Mutating a nanobody against a bacterial DUF1883 protein

The target, a bacterial DUF1883 domain-containing protein: MNFLHYELRLKKGDVVEVKIDKQANVQLLDEISFTNYKKGKKYSSIGGLSKDLLVKLTSPYKGLWHLVVDLGGHAGTVKASVQVNKG

The starting nanobody: QVQLQESGGGLVEAGGSLRLSCLGSGLTDSLVSMGWFRQAPGKEREFVASISWDGGSTNYADSVKGRFTISRDNAKNTVYLQMSSLKPEDTAVYYCAGFKPGGIIVWGQGTQVTVSS

The site combines target helix residues E31, I32, S33, T35, N36 and K39 with loop residues, including K41 to I46 and Y61. Numbering runs sequentially along each chain, with no antibody scheme. All structures and effects on binding here are computer predictions, with no laboratory measurement behind them. Each variant is compared with the parent sequence, the best design up to that point.

1. In the binder's CDR3, F99 packs against target Y61, and P101 grazes target Y43 and S44. What happens to predicted binding with F99V and P101R? It deteriorates sharply, and no reliable complex emerges. Valine gives up an aromatic contact and arginine removes proline's restraint on the loop, so either could be responsible.

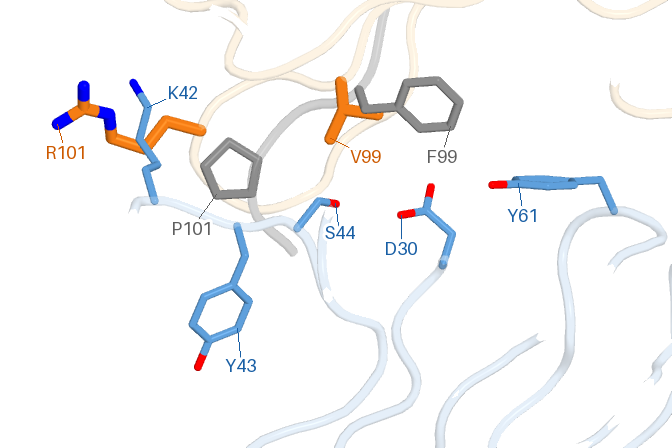
F99V and P101R laid onto the parent's pose near target K42, Y43, S44 and Y61, with old side chains gray, new ones orange and target residues blue. Throughout, dashed lines are the polar contacts of just the one model drawn; the text follows the consensus of the predictions, so the two can differ.

2. Binder V32, in CDR1, rests on target K42, Y43 and S44, while P101 skims the latter two. Is the V32Y, P101S variant predicted to be the better binder? No, far worse, with no dependable placement. Tyrosine may be too large for valine's space, and serine may loosen CDR3.

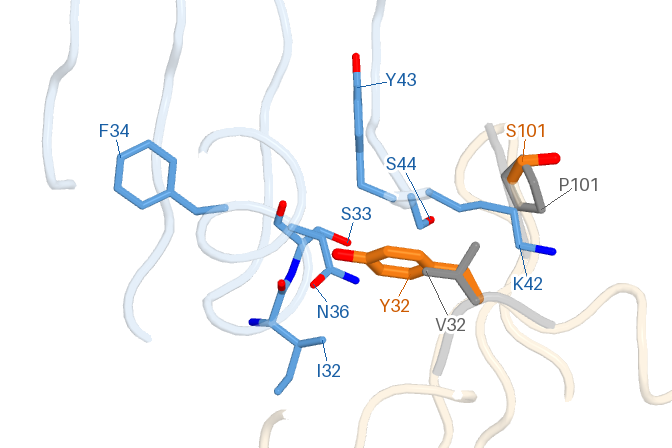
V32Y and P101S laid onto the parent's pose near target I32, K42, Y43 and S44.

3. Binder P101 lightly meets target Y43 and S44, and CDR3's I105 lies against target P60 and Y61. Do P101A and I105S make the binder stickier? No, it is predicted to be far less sticky, and its position becomes uncertain. Serine is a poor substitute against two rings, though losing proline may also matter.

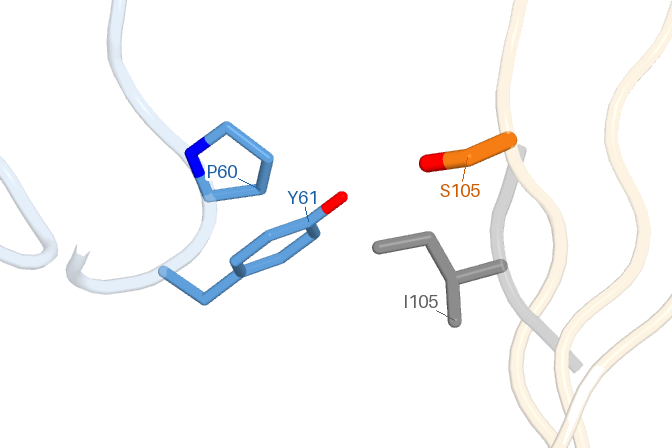
I105S beside target P60 and Y61.

4. Binder L31, in CDR1, brushes target K42, and F99 sits against target Y61. How does predicted binding respond to L31W and F99Y? It falls steeply, leaving no trustworthy pose. Tyrosine keeps the ring, but its hydroxyl may be hard to accommodate, as may tryptophan's bulk.

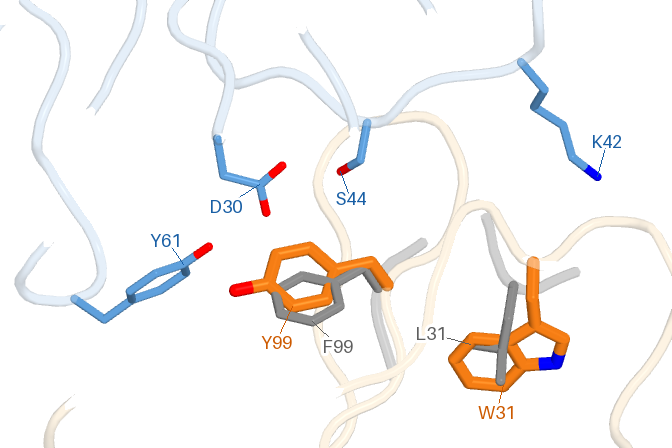
L31W and F99Y laid onto the parent's pose near target D30, K42, S44 and Y61.

5. In CDR2, binder D54 forms a salt bridge with target K41, and N59 packs against target E31 and I32. Is the D54V, N59D variant predicted to bind better? No, much worse, without a settled arrangement. Valine cannot pair with lysine, and aspartate would put a negative charge near target E31, so both are plausible costs.

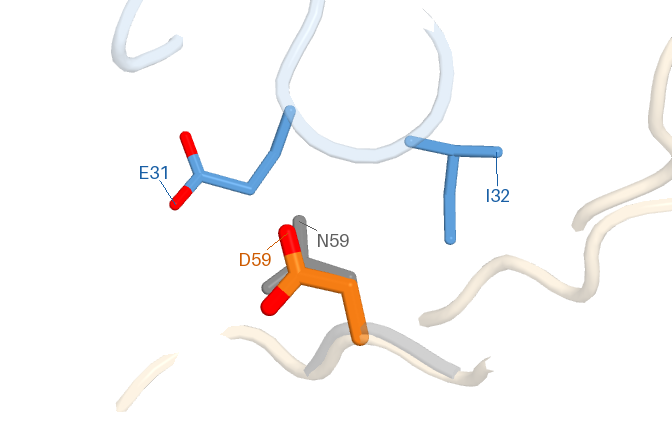
N59D laid onto the parent's pose beside target E31 and I32.

6. Binder S50, in CDR2, just reaches target I32, and F99 contacts target Y61. Do S50T and F99V make the binder stickier? No, the prediction is far less sticky, with no clear docking position. F99V has now fared badly with two different partners, suggesting that the ring matters, though threonine could contribute.

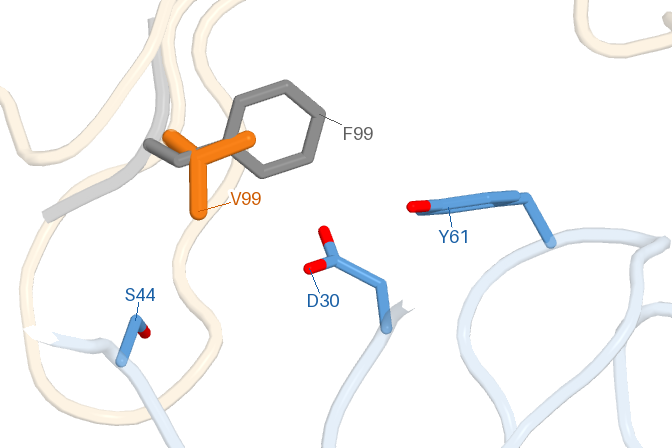
F99V near target D30, S44 and Y61.

7. Binder S57, in CDR2, grazes target I32, T35, N36 and K39, while the backbone of CDR3's G103 hydrogen-bonds to target S44 and to the backbone of target S45. What do S57A and G103N do to predicted binding? It worsens greatly, and the complex is left undefined. Backbones this close may leave little room for asparagine, although the lost serine hydroxyl is another candidate.

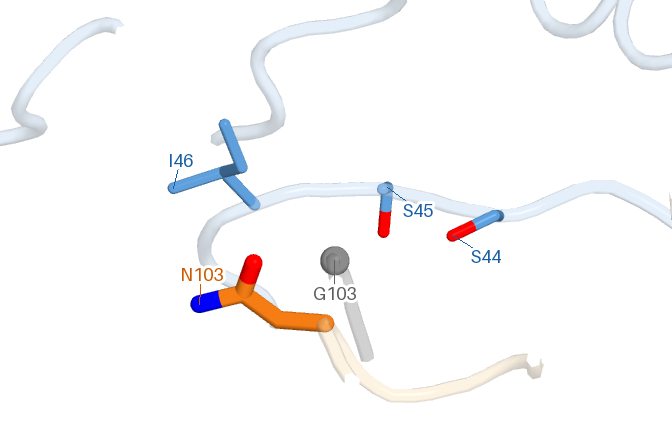
G103N beside target S44, S45 and I46.

8. Binder G102 skims target S44 and S45, and G103 hydrogen-bonds to both. Is the G102L, G103E variant the better predicted binder? No, it is far worse, and no convincing pose remains. Glycine permits backbone angles that other residues resist, so replacing both may distort this stretch of CDR3.

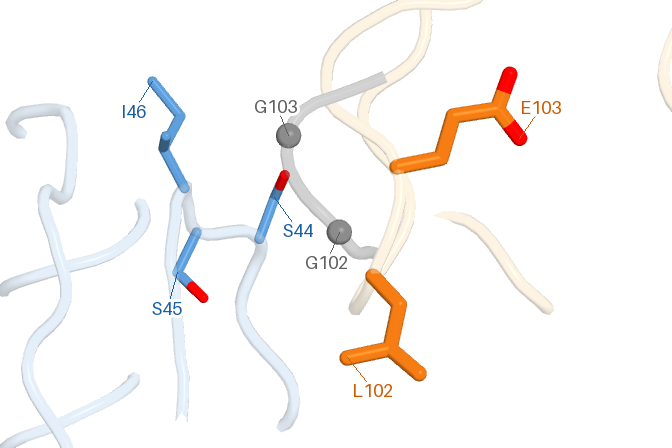
G102L and G103E beside target S44, S45 and I46.

9. Binder L31 brushes target K42, and CDR2's S52 lightly touches target I32 and N36. Do L31I and S52A make the binder stickier? Yes, it is predicted to be stickier, and this becomes the parent sequence. Binder I31 has no consistent target contact and A52 only grazes target I32, but binder S33 now packs against target I32, and P101 against target K42. Removing a hydroxyl beside the hydrophobic isoleucine may allow a closer fit, although neither mutation is tested alone.

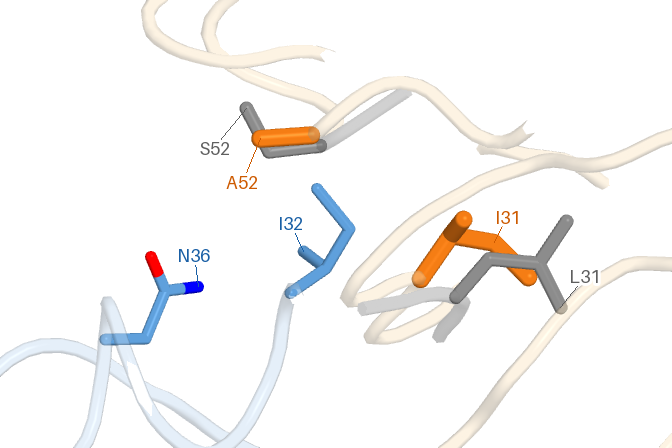
S52A and L31I with target I32 and N36.

10. Binder S50 just reaches target I32, and G103 bonds through its backbone to target S44 and S45. What happens to predicted binding with S50M and G103S? It deteriorates. Binder M50 packs against target D30 and I32, while S103 keeps the backbone pairing with target S45 and adds a bond there, but loses target S44. Binder G102 bonds to that serine instead, A52 packs against target I32, and E44 bonds to the backbone of target K12. These gains do not explain the decline, which might reflect strain from replacing glycine.

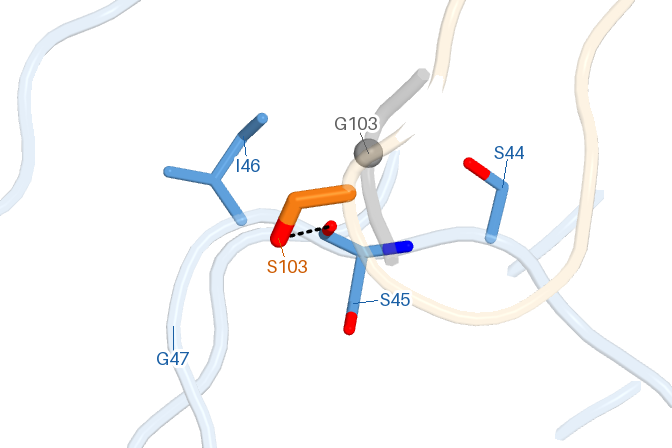
G103S beside target S44, S45, I46 and G47.

11. Binder S57 grazes target I32 and T35, and I105 rests against target P60 and Y61. Is the S57W, I105M variant predicted to bind better? No, far worse, with no credible placement. Tryptophan may crowd the target helix, or flexible methionine may fit the two rings less snugly than isoleucine.

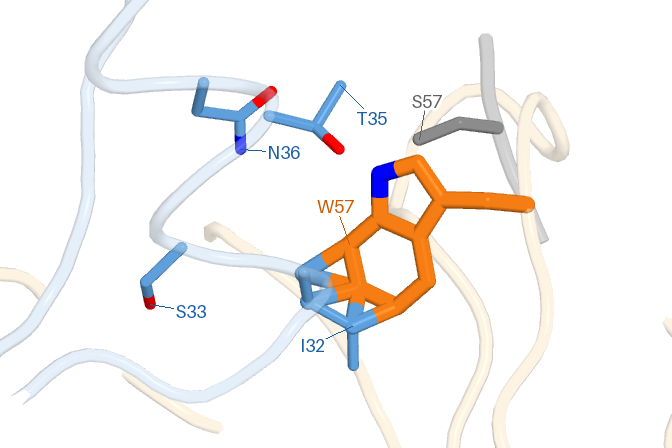
S57W beside target I32, S33, T35 and N36.

12. In CDR1, binder S30 brushes target K42, while I31 makes no lasting contact. Do S30N and I31L make the binder stickier? Yes, the prediction is stickier, and the parent sequence takes both, restoring the original leucine. Binder N30 and L31 each touch target K42 lightly, and binder D62 gains a salt bridge with target R9. That distant gain may reflect a small shift in the complex, but the local contacts explain little.

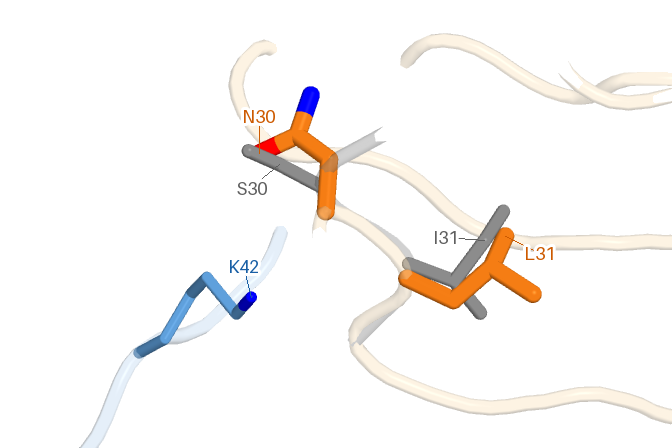
S30N and I31L beside target K42.

13. Binder L31 skims target K42, and CDR1's S33 packs against target I32. How does predicted binding change with L31Y and S33M? It drops severely, and the binder cannot be placed reliably. Methionine may overfill the space beside target I32, though this is also the second poor result involving an aromatic residue at binder position 31.

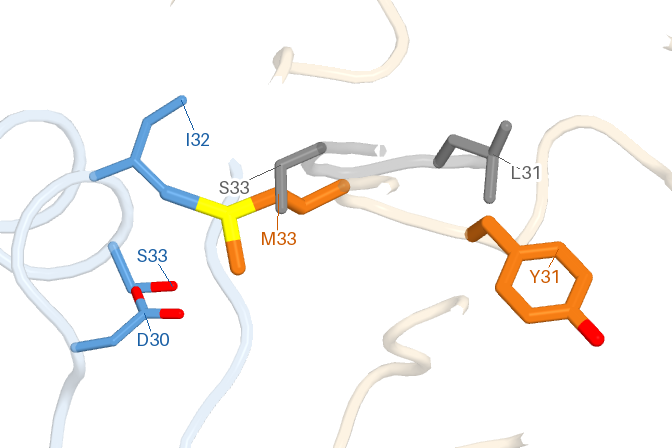
S33M and L31Y with target D30, I32 and S33.

14. Binder S33 sits against target I32, and P101 against target K42. Is the S33F, P101A variant the better predicted binder? No, it is much worse, with an uncertain pose. Like methionine, phenylalanine may be too large for serine's place, but the simultaneous loss of proline clouds that reading.

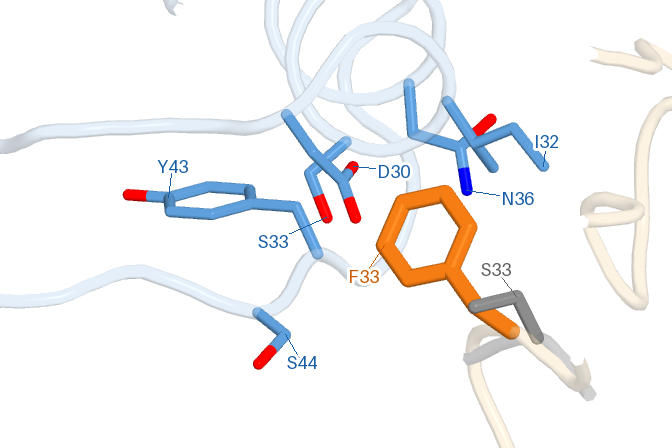
S33F laid onto the parent's pose near target I32, S33, N36 and Y43.

15. Binder S57 just touches target I32, and CDR3's K100 hydrogen-bonds through its backbone to target S44. Do S57N and K100I make the binder stickier? Yes, it is predicted to be stickier, and both pass into the parent sequence. Binder N57 lightly meets target I32, T35, N36 and K39, and I100 preserves the backbone bond. The backbone of binder L31 gains a bond to target K42, while the salt bridge from binder D62 to target R9 disappears. Asparagine may suit the helix's polar residues, or removing a positive charge may help near the lysine-rich target loop.

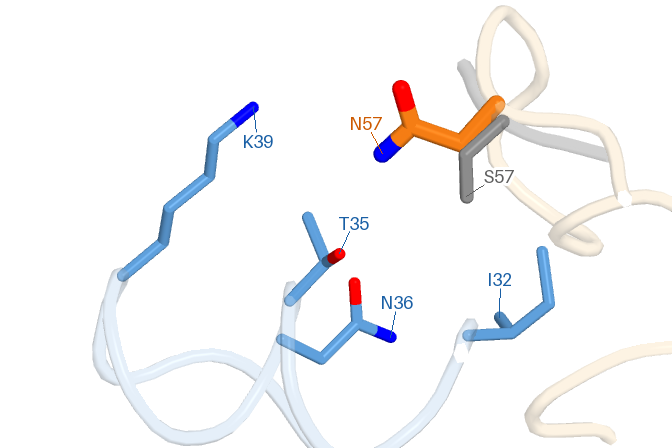
S57N beside target I32, T35, N36 and K39.

16. Binder S50 grazes target I32, and N59 lies against target E31 and I32. What happens to predicted binding with S50F and N59Y? It deteriorates sharply, with no well-defined complex. Two added rings probably crowd the same part of the helix, even though hydrophobic side chains might seem natural partners for isoleucine.

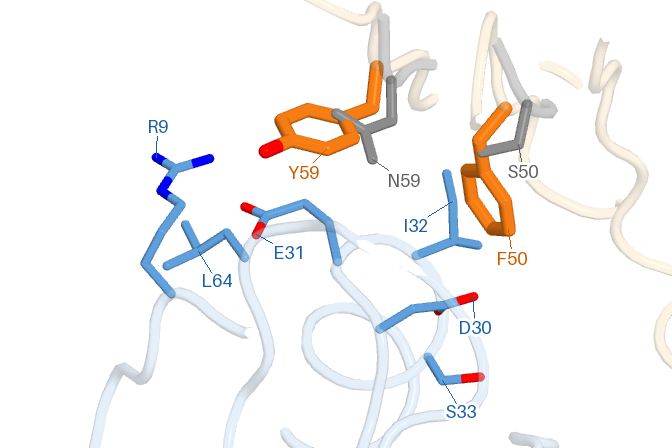
N59Y and S50F laid onto the parent's pose near target D30, E31, I32 and S33.

17. Binder F99 packs against target Y61, and CDR3's I104 brushes target S44. Is the F99A, I104F variant predicted to bind better? No, worse. Binder A99 and F104 both merely graze target S44, so the new ring does not replace the lost contact with target Y61. This fits the inference that position 99 favors phenylalanine, although it never changes alone.

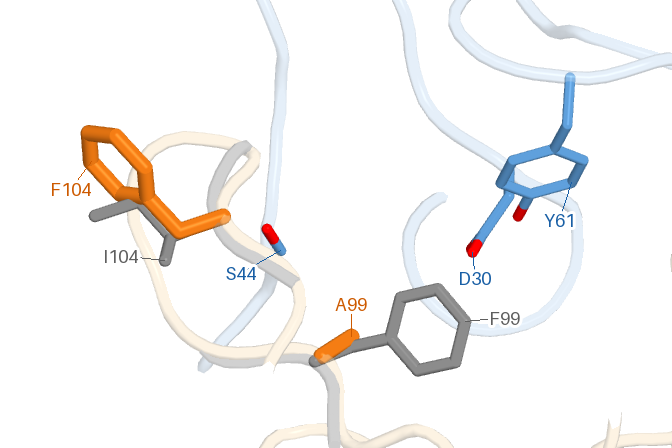
F99A and I104F with target D30, S44 and Y61.

18. The backbone of binder D29, in CDR1, hydrogen-bonds to target K42, against which P101 also packs. Do D29Q and P101A make the binder stickier? No, it is predicted to be less sticky. Both new residues keep those contacts, and binder I105 gains packing against target P60. However, the backbone bonds from binder L31 to target K42 and from binder G103 to target S44 vanish. Proline may help hold the loops in place, consistent with every variant lacking it faring worse.

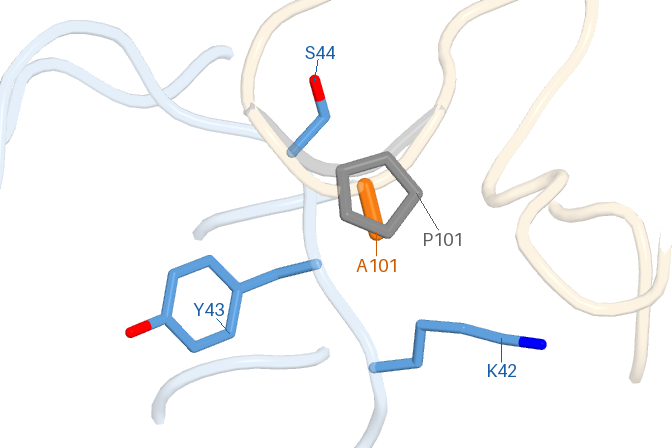
P101A beside target K42, Y43 and S44.

19. Binder D29 bonds through its backbone to target K42, and G102 skims target S44 and S45. What happens to predicted binding with D29S and G102R? It stays about level, and the parent sequence is retained. Binder S29 keeps the bond, which needs no particular side chain, and R102 makes the same light contacts as glycine. Tolerance of arginine here suggests that G103E was the greater problem in variant 8.

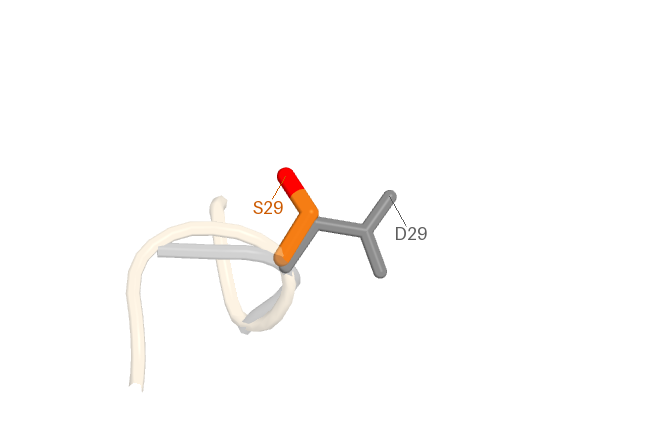
Close-up of D29S.

The best design is variant 15, which carries S30N, S52A, S57N and K100I and is predicted to bind far better than the starting nanobody, with a confidently modelled interface: QVQLQESGGGLVEAGGSLRLSCLGSGLTDNLVSMGWFRQAPGKEREFVASIAWDGGNTNYADSVKGRFTISRDNAKNTVYLQMSSLKPEDTAVYYCAGFIPGGIIVWGQGTQVTVSS

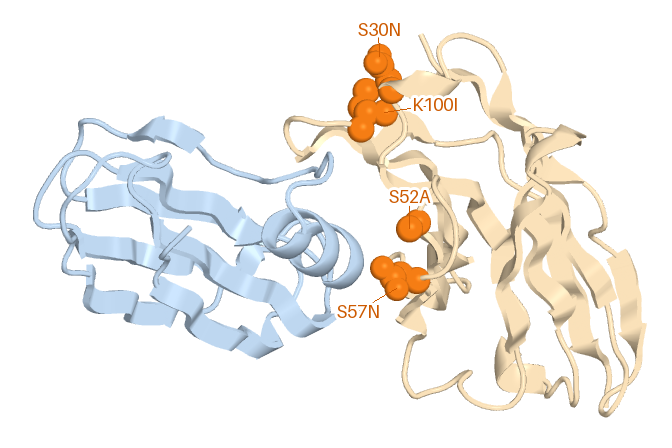
The final complex, with the target pale blue, the binder pale orange and side chains that differ from the start as orange spheres.

Because mutations come in pairs, preferences at single positions remain inferences. Along the target loop from K42 to S45, the predictions favor backbone hydrogen bonds from binder positions 29, 31, 100 and 103, supported by compact packing from V32 and P101. Glycine at 103 and proline at 101 appear worth keeping, while 29, 100 and 102 allow some variety.

Target Y61 appears to want hydrophobic partners, supplied by binder F99, I105 and the framework residues F37 and F47. Around target I32, the predictions favor small side chains at binder positions 33, 50 and 52, and modest, uncharged polar ones at 57 and 59. Binder D54 supplies the negative charge for target K41.

The predictions argue against bulky residues facing the helix, aromatic rings at binder positions 31 and 32, an acid next to target E31, and trading away the packing on target Y61.